Tuning a nanobody against a LytTR domain

A glutamate on a strand of the target stands out at this binding site, offering a negative charge beside a patch of valine, leucine and glycine. The target is a LytTR family DNA-binding domain-containing protein from Erythrobacteraceae, possibly just one domain of it. All structures and binding effects here are computed estimates that experiments would have to confirm.

Target sequence: MSPVRGDDTVRPKAAKLIYRLRTAIGSDLIALEMEDHYVRAHTVLGSELVLMRMRDAVAELDSLEGEQVHRSWWVARDSVTGVKRDGRNVRLQLEGGLEAPVARARLAELKQAGWL

Starting nanobody: QVQLQESGGGLVQAGGSLRLSCAASGSDLISYILGWYRQAPGKLRELVAAISSKGRTVYADSVKGRFTISRDNAKNTVYLQMNSLKAEDTAVYYCNAHFYVDGEKQDYWGQGTQVTVSS

The two are predicted to dock like this:
């Protein structure tokens, strides 16, 4: 029997999508971005294209706290560093200098949920 | 243009400690993801540790529990505290800063500082 050596905290179960990524970019997700037929996964260490549809990628992230804030962007809650507003044009500022647009149809819901 | 300068390397006996520093000039590092990588002769450069702009840390399994990455944004500096050093830690250590421009990763690298651990 192998002993489990945990940290001093309980770690969240890894989302299914993380197992599709190369070890070199790690598992600390910032955002997903749609690029043609691919989803680009952005992590603290780097980014990688995964051949899958955005809706399927988002479904694999149900164990992580985050939101699809735009048809082309899913954002991890822990990655948000700020919000930029120019009228109804809202963008989330993310770690590493990434920015994600917020769809106008999502503004009221995301404000109610504390994202904005 | 960001320029990175490492310091703090040297010769140390196994079981000893060193603290590496990396000072930046040309721009502040507040929005950057910062890291330490190392390269031993004949090997590829590998991640040692990284720290995000919000302080999230990542460590290579081989250094977890022994090394600690930290950043001081006011001094525009990233640190690597290396404890319980082993011969296998002997390498050139490189500071890295990266950020994303239009979804593409941009990297800045220091010149490197040698760490040699004697047995």
């Amino acid at each position: 029997m192998s002993p489990v050596r945990g940290d001093d905290t309980v770690r969240p179960k890894a989302a299914k999508l993380i197992y599709r990524l190369r070890t070199a970019i790690g598992s600390d997700l910032i955002a997903l971005e749609m690029e043609d037929h691919y989803v680009r996964a952005h992590t603290v260490l780097g980014s990688e294209l995964v051949l899958m549809r955005m809706r399927d990628a988002v479904a694999e992230l149900d164990s992580l706290e985050g939101e699809q804030v735009h048809r082309s962007w899913w954002v991890a809650r822990d990655s948000v560093t700020g919000v930029k507003r120019d009228g109804r044009n809202v963008r989330l500022q993310l770690e590493g200098g990434l920015e994600a647009p917020v769809a106008r149809a999502r503004l009221a819901e995301l404000k109610q949920a504390g994202w904005l | 243009q960001v320029q990175l300068q490492e310091s703090g390397g040297g010769l140390v006996q196994a079981g000893g400690s060193l603290r590496l520093s990396c000072a930046a000039s040309g721009s502040d590092l507040i929005s950057y993801i910062l890291g330490w990588y190392r390269q031993a002769p004949g090997k590829l450069r590998e991640l040692v540790a990284a720290i995000s702009s919000k302080g999230r840390t990542v460590y290579a399994d081989s250094v977890k529990g022994r090394f600690t990455i930290s950043r001081d944004n006011a001094k525009n500096t990233v640190y690597l505290q290396m404890n319980s050093l082993k011969a296998e830690d002997t390498a050139v250590y490189y500071c890295n800063a990266h950020f994303y421009v239009d979804g593409e990763k941009q990297d800045y690298w220091g010149q490197g500082t040698q760490v040699t651990v004697s047995s």

Numbering runs sequentially along each chain and follows no antibody scheme. The binder's CDR2 loop meets that glutamate, target Glu95, while its CDR3 loop lies along target Gly46, Gly96 and Leu98. Mutations are always in the binder, and each variant is built on and compared with the current lead, initially the starting design.

Q: Ser52 in CDR2 rests against target Val44 and hydrogen-bonds to Glu95. Is Ser52 to Arg predicted to weaken or strengthen the association?

A: Weaken it greatly. No reliable binding pose emerges. Arginine complements glutamate in charge, but is probably too long for this spot.

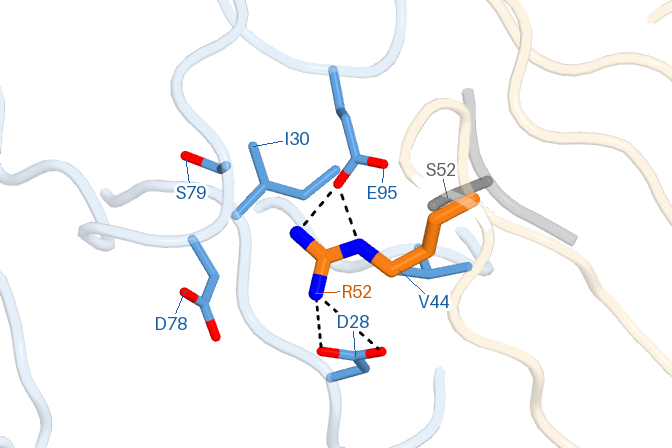
Ser52 to Arg near target Val44 and Glu95, with the old side chain gray, the new one orange and target residues blue. In every panel, a dashed line is a polar contact in that particular model; the description keeps to bonds found in a majority of the models.

Q: Were the binder to carry Ser52 to Trp, replacing that same hydroxyl beside target Glu95, how would it fare?

A: Likely far worse. The model again cannot place the binder with confidence, suggesting little room for bulk.

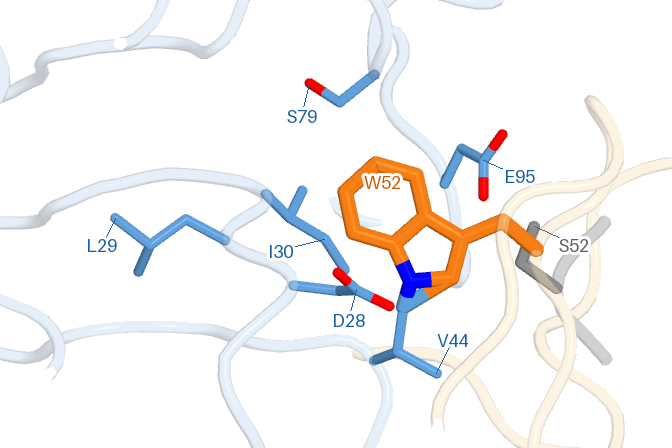
Ser52 to Trp, with target Ile30, Val44 and Glu95.

Q: Arg56 in CDR2 forms a salt bridge with target Glu95. Would Arg56 to His make the binder better?

A: Probably not; it looks worse. Histidine touches and hydrogen-bonds to target Asp28 instead. Shorter and mostly neutral, it seems a poor substitute for the charge pair.

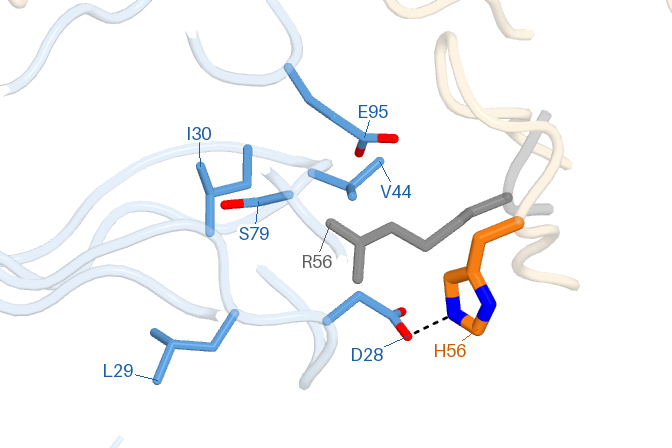
Arg56 to His, with target Asp28 and Glu95.

Q: What does Arg56 to Thr, at the same bridge to target Glu95, do to the predicted strength of the complex?

A: Weakens it. Threonine only grazes target Asp28, and binder Tyr100 loses its bonds to the target's Thr43 and Gly46 backbone and its packing on Gly96. The missing bridge is a likely cause.

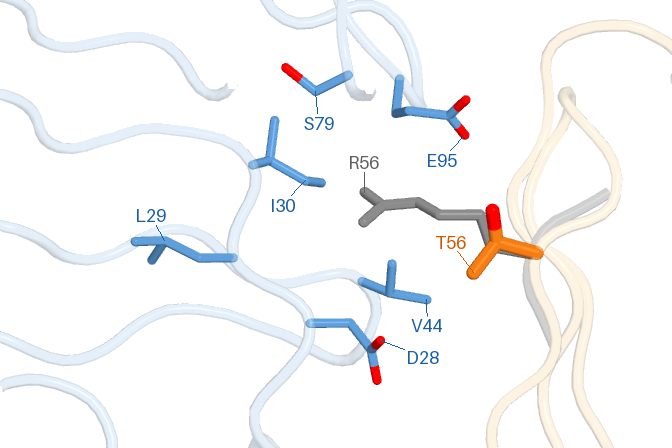
Arg56 to Thr, with target Asp28, Leu29 and Glu95.

Q: Tyr100 in CDR3 lies against target Gly46, Gly96 and Leu98, bonds to the Thr43 and Gly46 backbone, and pairs its own backbone with Gly96. Does Tyr100 to Lys give better predicted affinity?

A: No, far poorer. No dependable pose is found. A flexible, charged chain probably cannot cover this surface as a flat ring does.

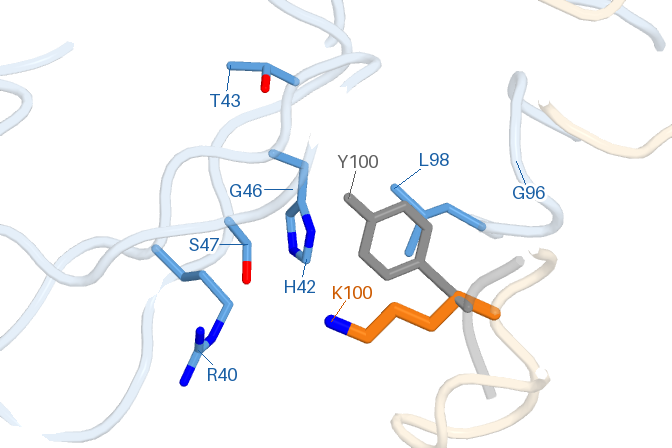
Tyr100 to Lys, with target Arg40, Gly46, Gly96 and Leu98.

Q: Val58 in CDR2 brushes target Asp28, Val44 and Leu45. Is Val58 to Tyr expected to weaken or strengthen the association?

A: Weaken it. Yet tyrosine packs against target Asp28 and Val44 and hydrogen-bonds to Asp28, which also gains a salt bridge with binder Arg56. The contacts do not explain the loss.

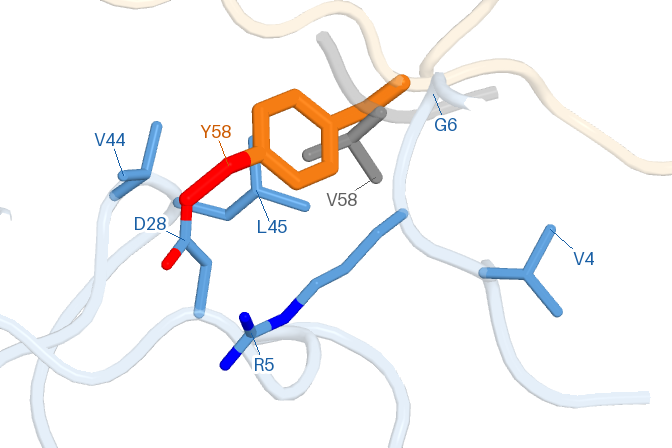
Val58 to Tyr, with target Asp28, Val44 and Leu45.

Q: With Ser52 to Thr, at the serine touching target Val44 and Glu95, how would the binder fare?

A: Likely better, and this becomes the current lead. Threonine keeps the hydrogen bond and packs against both residues. Binder Val58 settles onto target Asp28 and Val44, although binder Lys54 loses its backbone bond to Glu95. An extra methyl seems to fill space that larger side chains overrun.

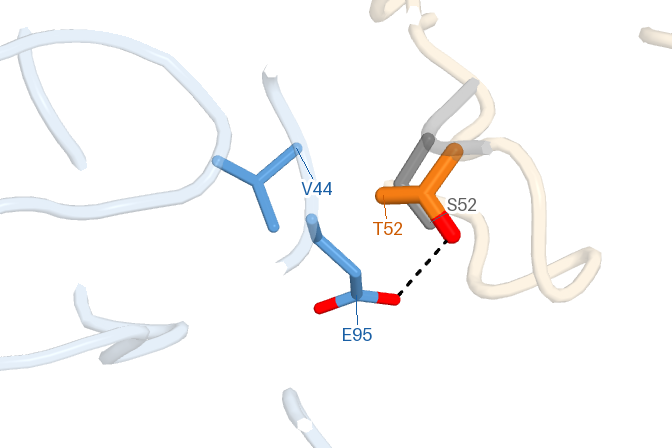
Ser52 to Thr, with target Val44 and Glu95.

Q: Tyr100 spans target Gly46, Gly96 and Leu98, while Gly103 in CDR3 skims target Glu33, His42 and nearby residues. Would Tyr100 to Asn with Gly103 to Ala make the binder better?

A: Probably not; it looks worse. Asparagine retains only the backbone pairing with target Gly96 and contact with Leu98. Alanine makes no lasting contact, and binder Lys105 loses its bond to the target's Leu45 backbone. Losing the ring may be responsible, but the mutations are not separated.

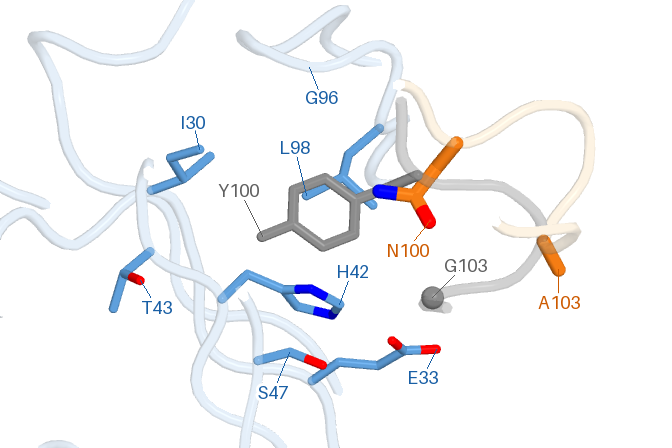
Tyr100 to Asn and Gly103 to Ala, with target Glu33, His42, Gly96 and Leu98.

Q: What does Gly103 to His, at that light contact near target Glu33, do to the modelled strength of the complex?

A: Nothing notable, so the lead stays. Histidine packs against and hydrogen-bonds to Glu33, perhaps gaining only what it costs to displace water.

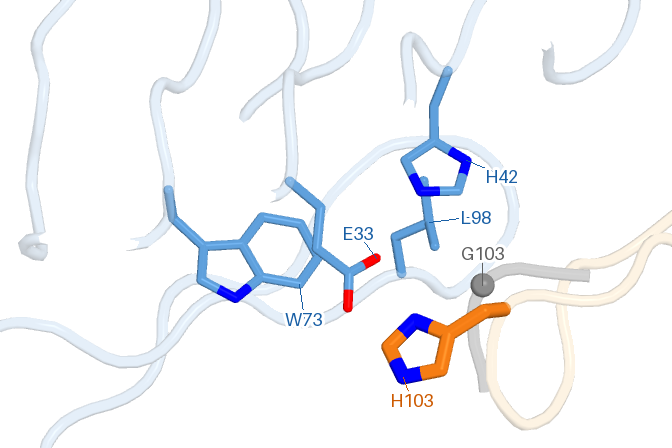
Gly103 to His, with target Glu33, His42 and Trp73.

Q: Lys54 in CDR2 bonds to the target's Asp78 and Val80 backbone and lies against Thr81 and Glu95. His98 in CDR3 bonds to the target's Val44 backbone and touches Leu45. Does Lys54 to Pro with His98 to Asp give better predicted affinity?

A: No, far poorer. Proline keeps the packing without the bonds, and aspartate holds no steady contact. The binder shifts, and its Arg56 and Tyr100 lose bonds to target backbone. Both mutations remove hydrogen-bond donors, so either could be responsible.

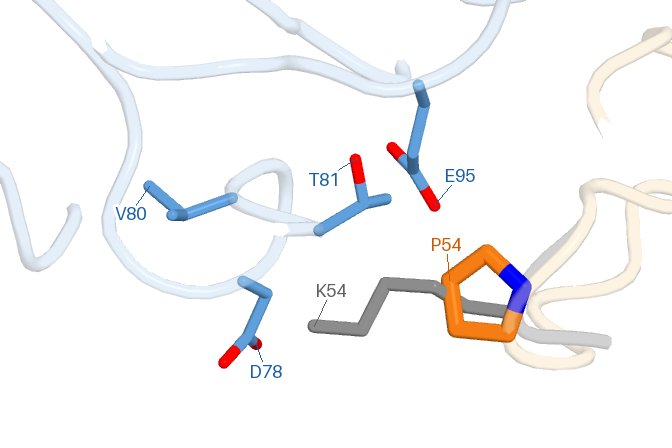
Lys54 to Pro, with target Asp78, Val80, Thr81 and Glu95.

Q: In the Thr52 lead, Tyr100 still covers target Gly46, Gly96 and Leu98. Is Tyr100 to Lys predicted to weaken or strengthen the association here?

A: Weaken it greatly. Lysine keeps the Gly96 backbone pairing and Leu98 contact, but sits near target Arg40, where like charges probably repel. Binder Lys105 also loses its bond to target Leu45.

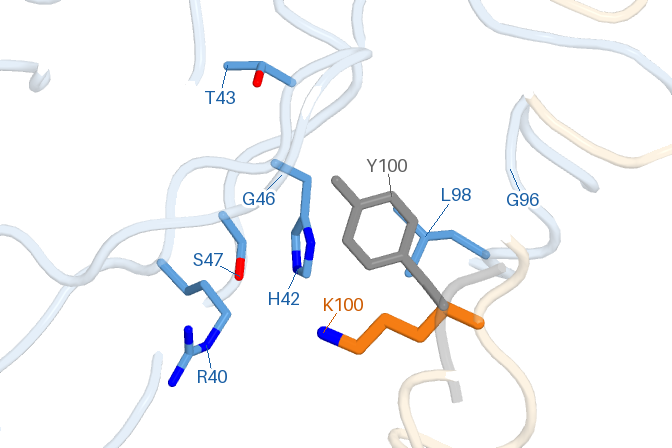
Tyr100 to Lys, with target Arg40, His42, Gly96 and Leu98.

Q: Ser53 in CDR2 makes only glancing contact with target Thr81 and Glu95. How would a binder carrying Ser53 to Asp fare?

A: Likely better, making it the current lead. Aspartate packs against Glu95 and hydrogen-bonds to the target's Gly96 backbone. This apparently outweighs the neighbouring negative charge and binder Tyr100 losing hold of target Thr43 and Gly46.

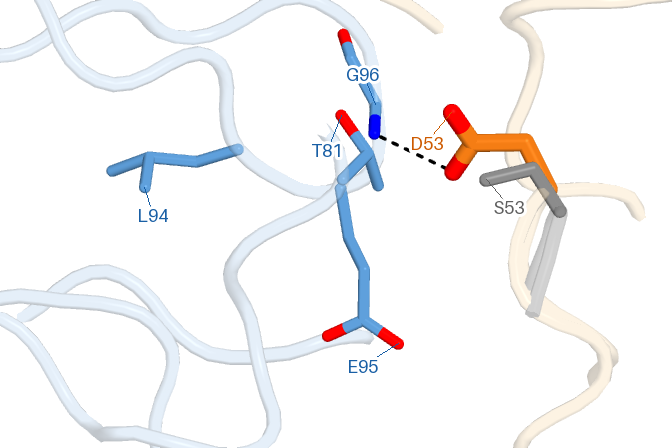
Ser53 to Asp, with target Thr81, Glu95 and Gly96.

Q: Ala50 in CDR2 lightly touches target Val44 and Leu45. Would Ala50 to Asn make the binder better?

A: Probably not; it looks far worse. Asparagine presses against Leu45, while binder His98 loses contact with it. A polar amide may crowd this hydrophobic patch without finding a bonding partner.

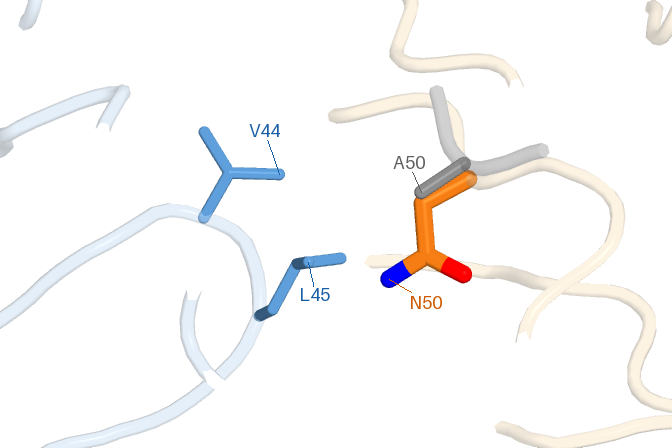
Ala50 to Asn, with target Val44 and Leu45.

Q: Asp53 touches target Glu95 and bonds to the Gly96 backbone. What does Asp53 to Asn do to the predicted strength of the complex?

A: Nothing notable, and Asp53 stays. Asparagine keeps the bond but not the Glu95 packing, while binder Tyr100 regains target Thr43 and Gly46. The backbone bond seems more important than the charge.

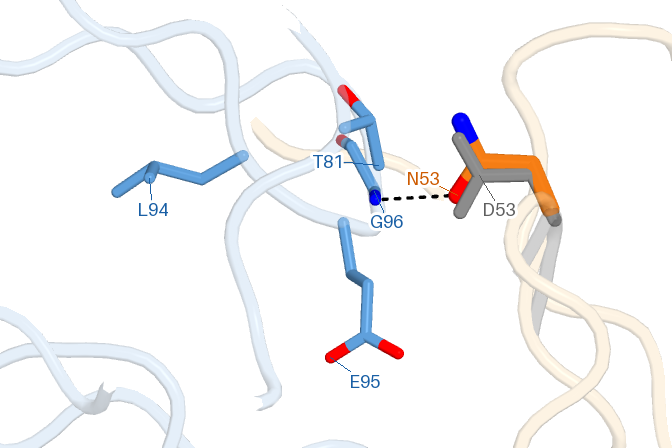
Asp53 to Asn, with target Glu95 and Gly96.

Q: Arg56 now bonds to the target's Leu29 backbone as well as bridging to Glu95. Does Arg56 to Asn give better predicted affinity?

A: No, poorer. Asparagine hydrogen-bonds to target Asp78 and Glu95, binder Lys54 gains a salt bridge with Asp78, and binder Lys105 bonds to target Leu45. Even together, these apparently cannot replace arginine's reach and charge.

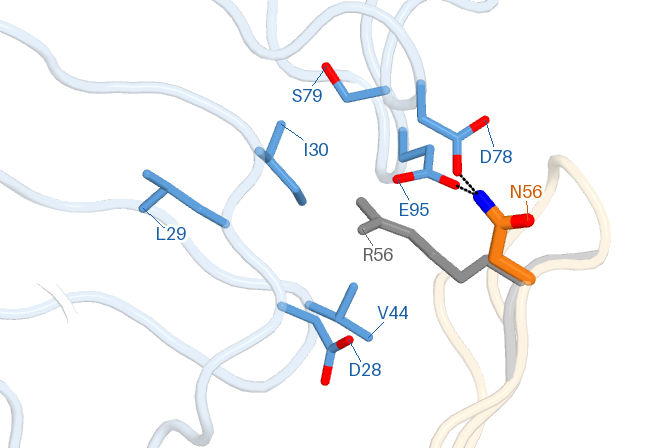
Arg56 to Asn, with target Leu29, Asp78 and Glu95.

Q: In CDR3, Phe99 rests on target Gly96, while Gln106 has no lasting target contact. Is Phe99 to Gln with Gln106 to His expected to weaken or strengthen the association?

A: Strengthen it, and both pass into the current lead. Glutamine merely brushes Gly96 and histidine makes no steady contact. The contacts leave the gain unexplained, and neither mutation can be credited alone.

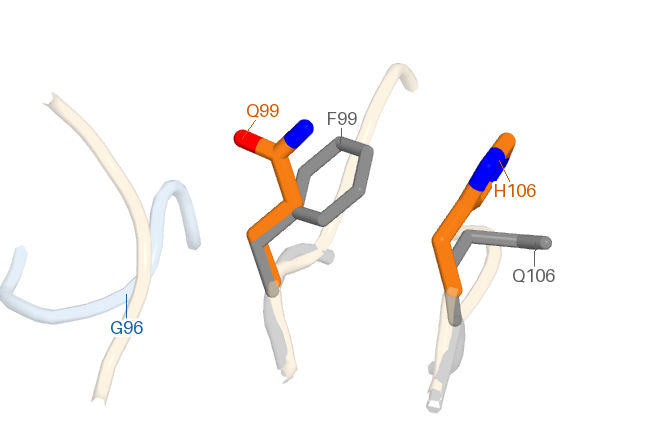
Phe99 to Gln and Gln106 to His, with target Gly96.

Q: Ile33 in CDR1 packs against target Val44 and Gly96, and Lys54 reaches the target's Asp78 and Val80 backbone. How would Ile33 to Leu with Lys54 to Thr fare?

A: Likely worse. Leucine adds contact with target Glu95, and threonine hydrogen-bonds to it while keeping lysine's packing. The lost bonds to Asp78 and Val80 are a plausible cause, though leucine may contribute.

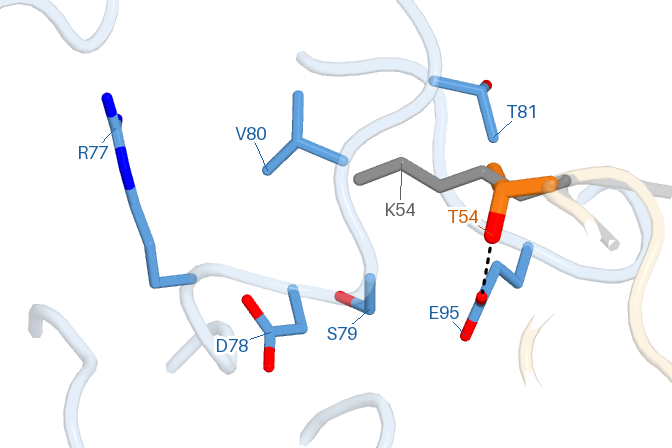
Lys54 to Thr, with target Asp78, Val80, Thr81 and Glu95.

Q: Arg56 links target Leu29 and Glu95, while Lys105 in CDR3 now only grazes target Gly46. Would Arg56 to Gly with Lys105 to Leu make the binder better?

A: Probably not; it looks far worse. Glycine scarcely reaches Glu95, and leucine finds no stable contact. Losing the salt bridge fits the other Arg56 variants, but leucine's share is unknown.

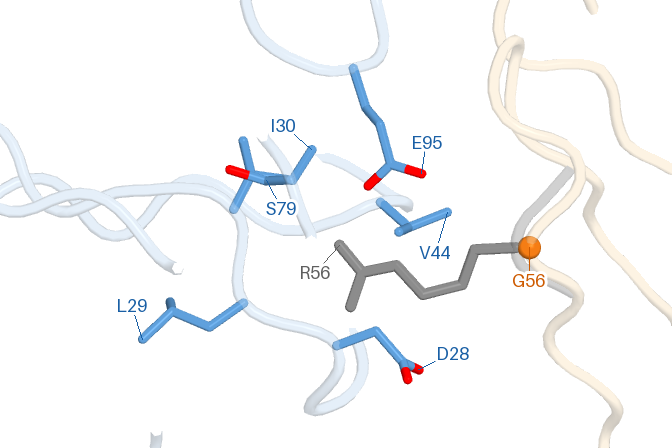
Arg56 to Gly, with target Leu29 and Glu95.

The best design overall carries Ser52 to Thr, Ser53 to Asp, Phe99 to Gln and Gln106 to His. It is predicted to bind far better than the start, with a confidently modelled interface.

Final nanobody: QVQLQESGGGLVQAGGSLRLSCAASGSDLISYILGWYRQAPGKLRELVAAITDKGRTVYADSVKGRFTISRDNAKNTVYLQMNSLKAEDTAVYYCNAHQYVDGEKHDYWGQGTQVTVSS

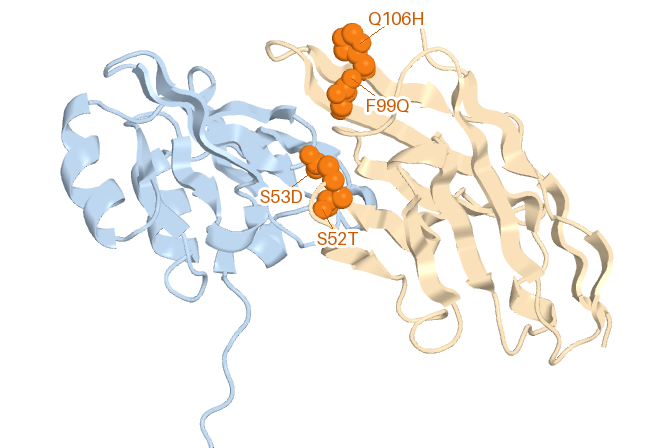
The final complex, with the target pale blue, the binder pale orange and side chains that differ from the start as orange spheres.

The predictions favor a binder that surrounds target Glu95 with CDR2: a small hydroxyl side chain at 52, preferably threonine, aspartate or asparagine at 53 to bond with the Gly96 backbone, and arginine at 56 for the salt bridge. Lysine at 54 also seems worth keeping for its reach to target Asp78 and Val80, though it is only ever changed in pairs.

Around target Val44 and Leu45, the favored design keeps the nonpolar binder residues Ile33, Leu47, Ala50 and Val58. Its Tyr100 covers target Leu98 and pairs with the Gly96 backbone, while Gln99 and His106 are supported only together. The predictions argue against bulk at binder positions 52 and 58, an amide at 50, shorter side chains at 56, and a positive charge at 100, near target Arg40.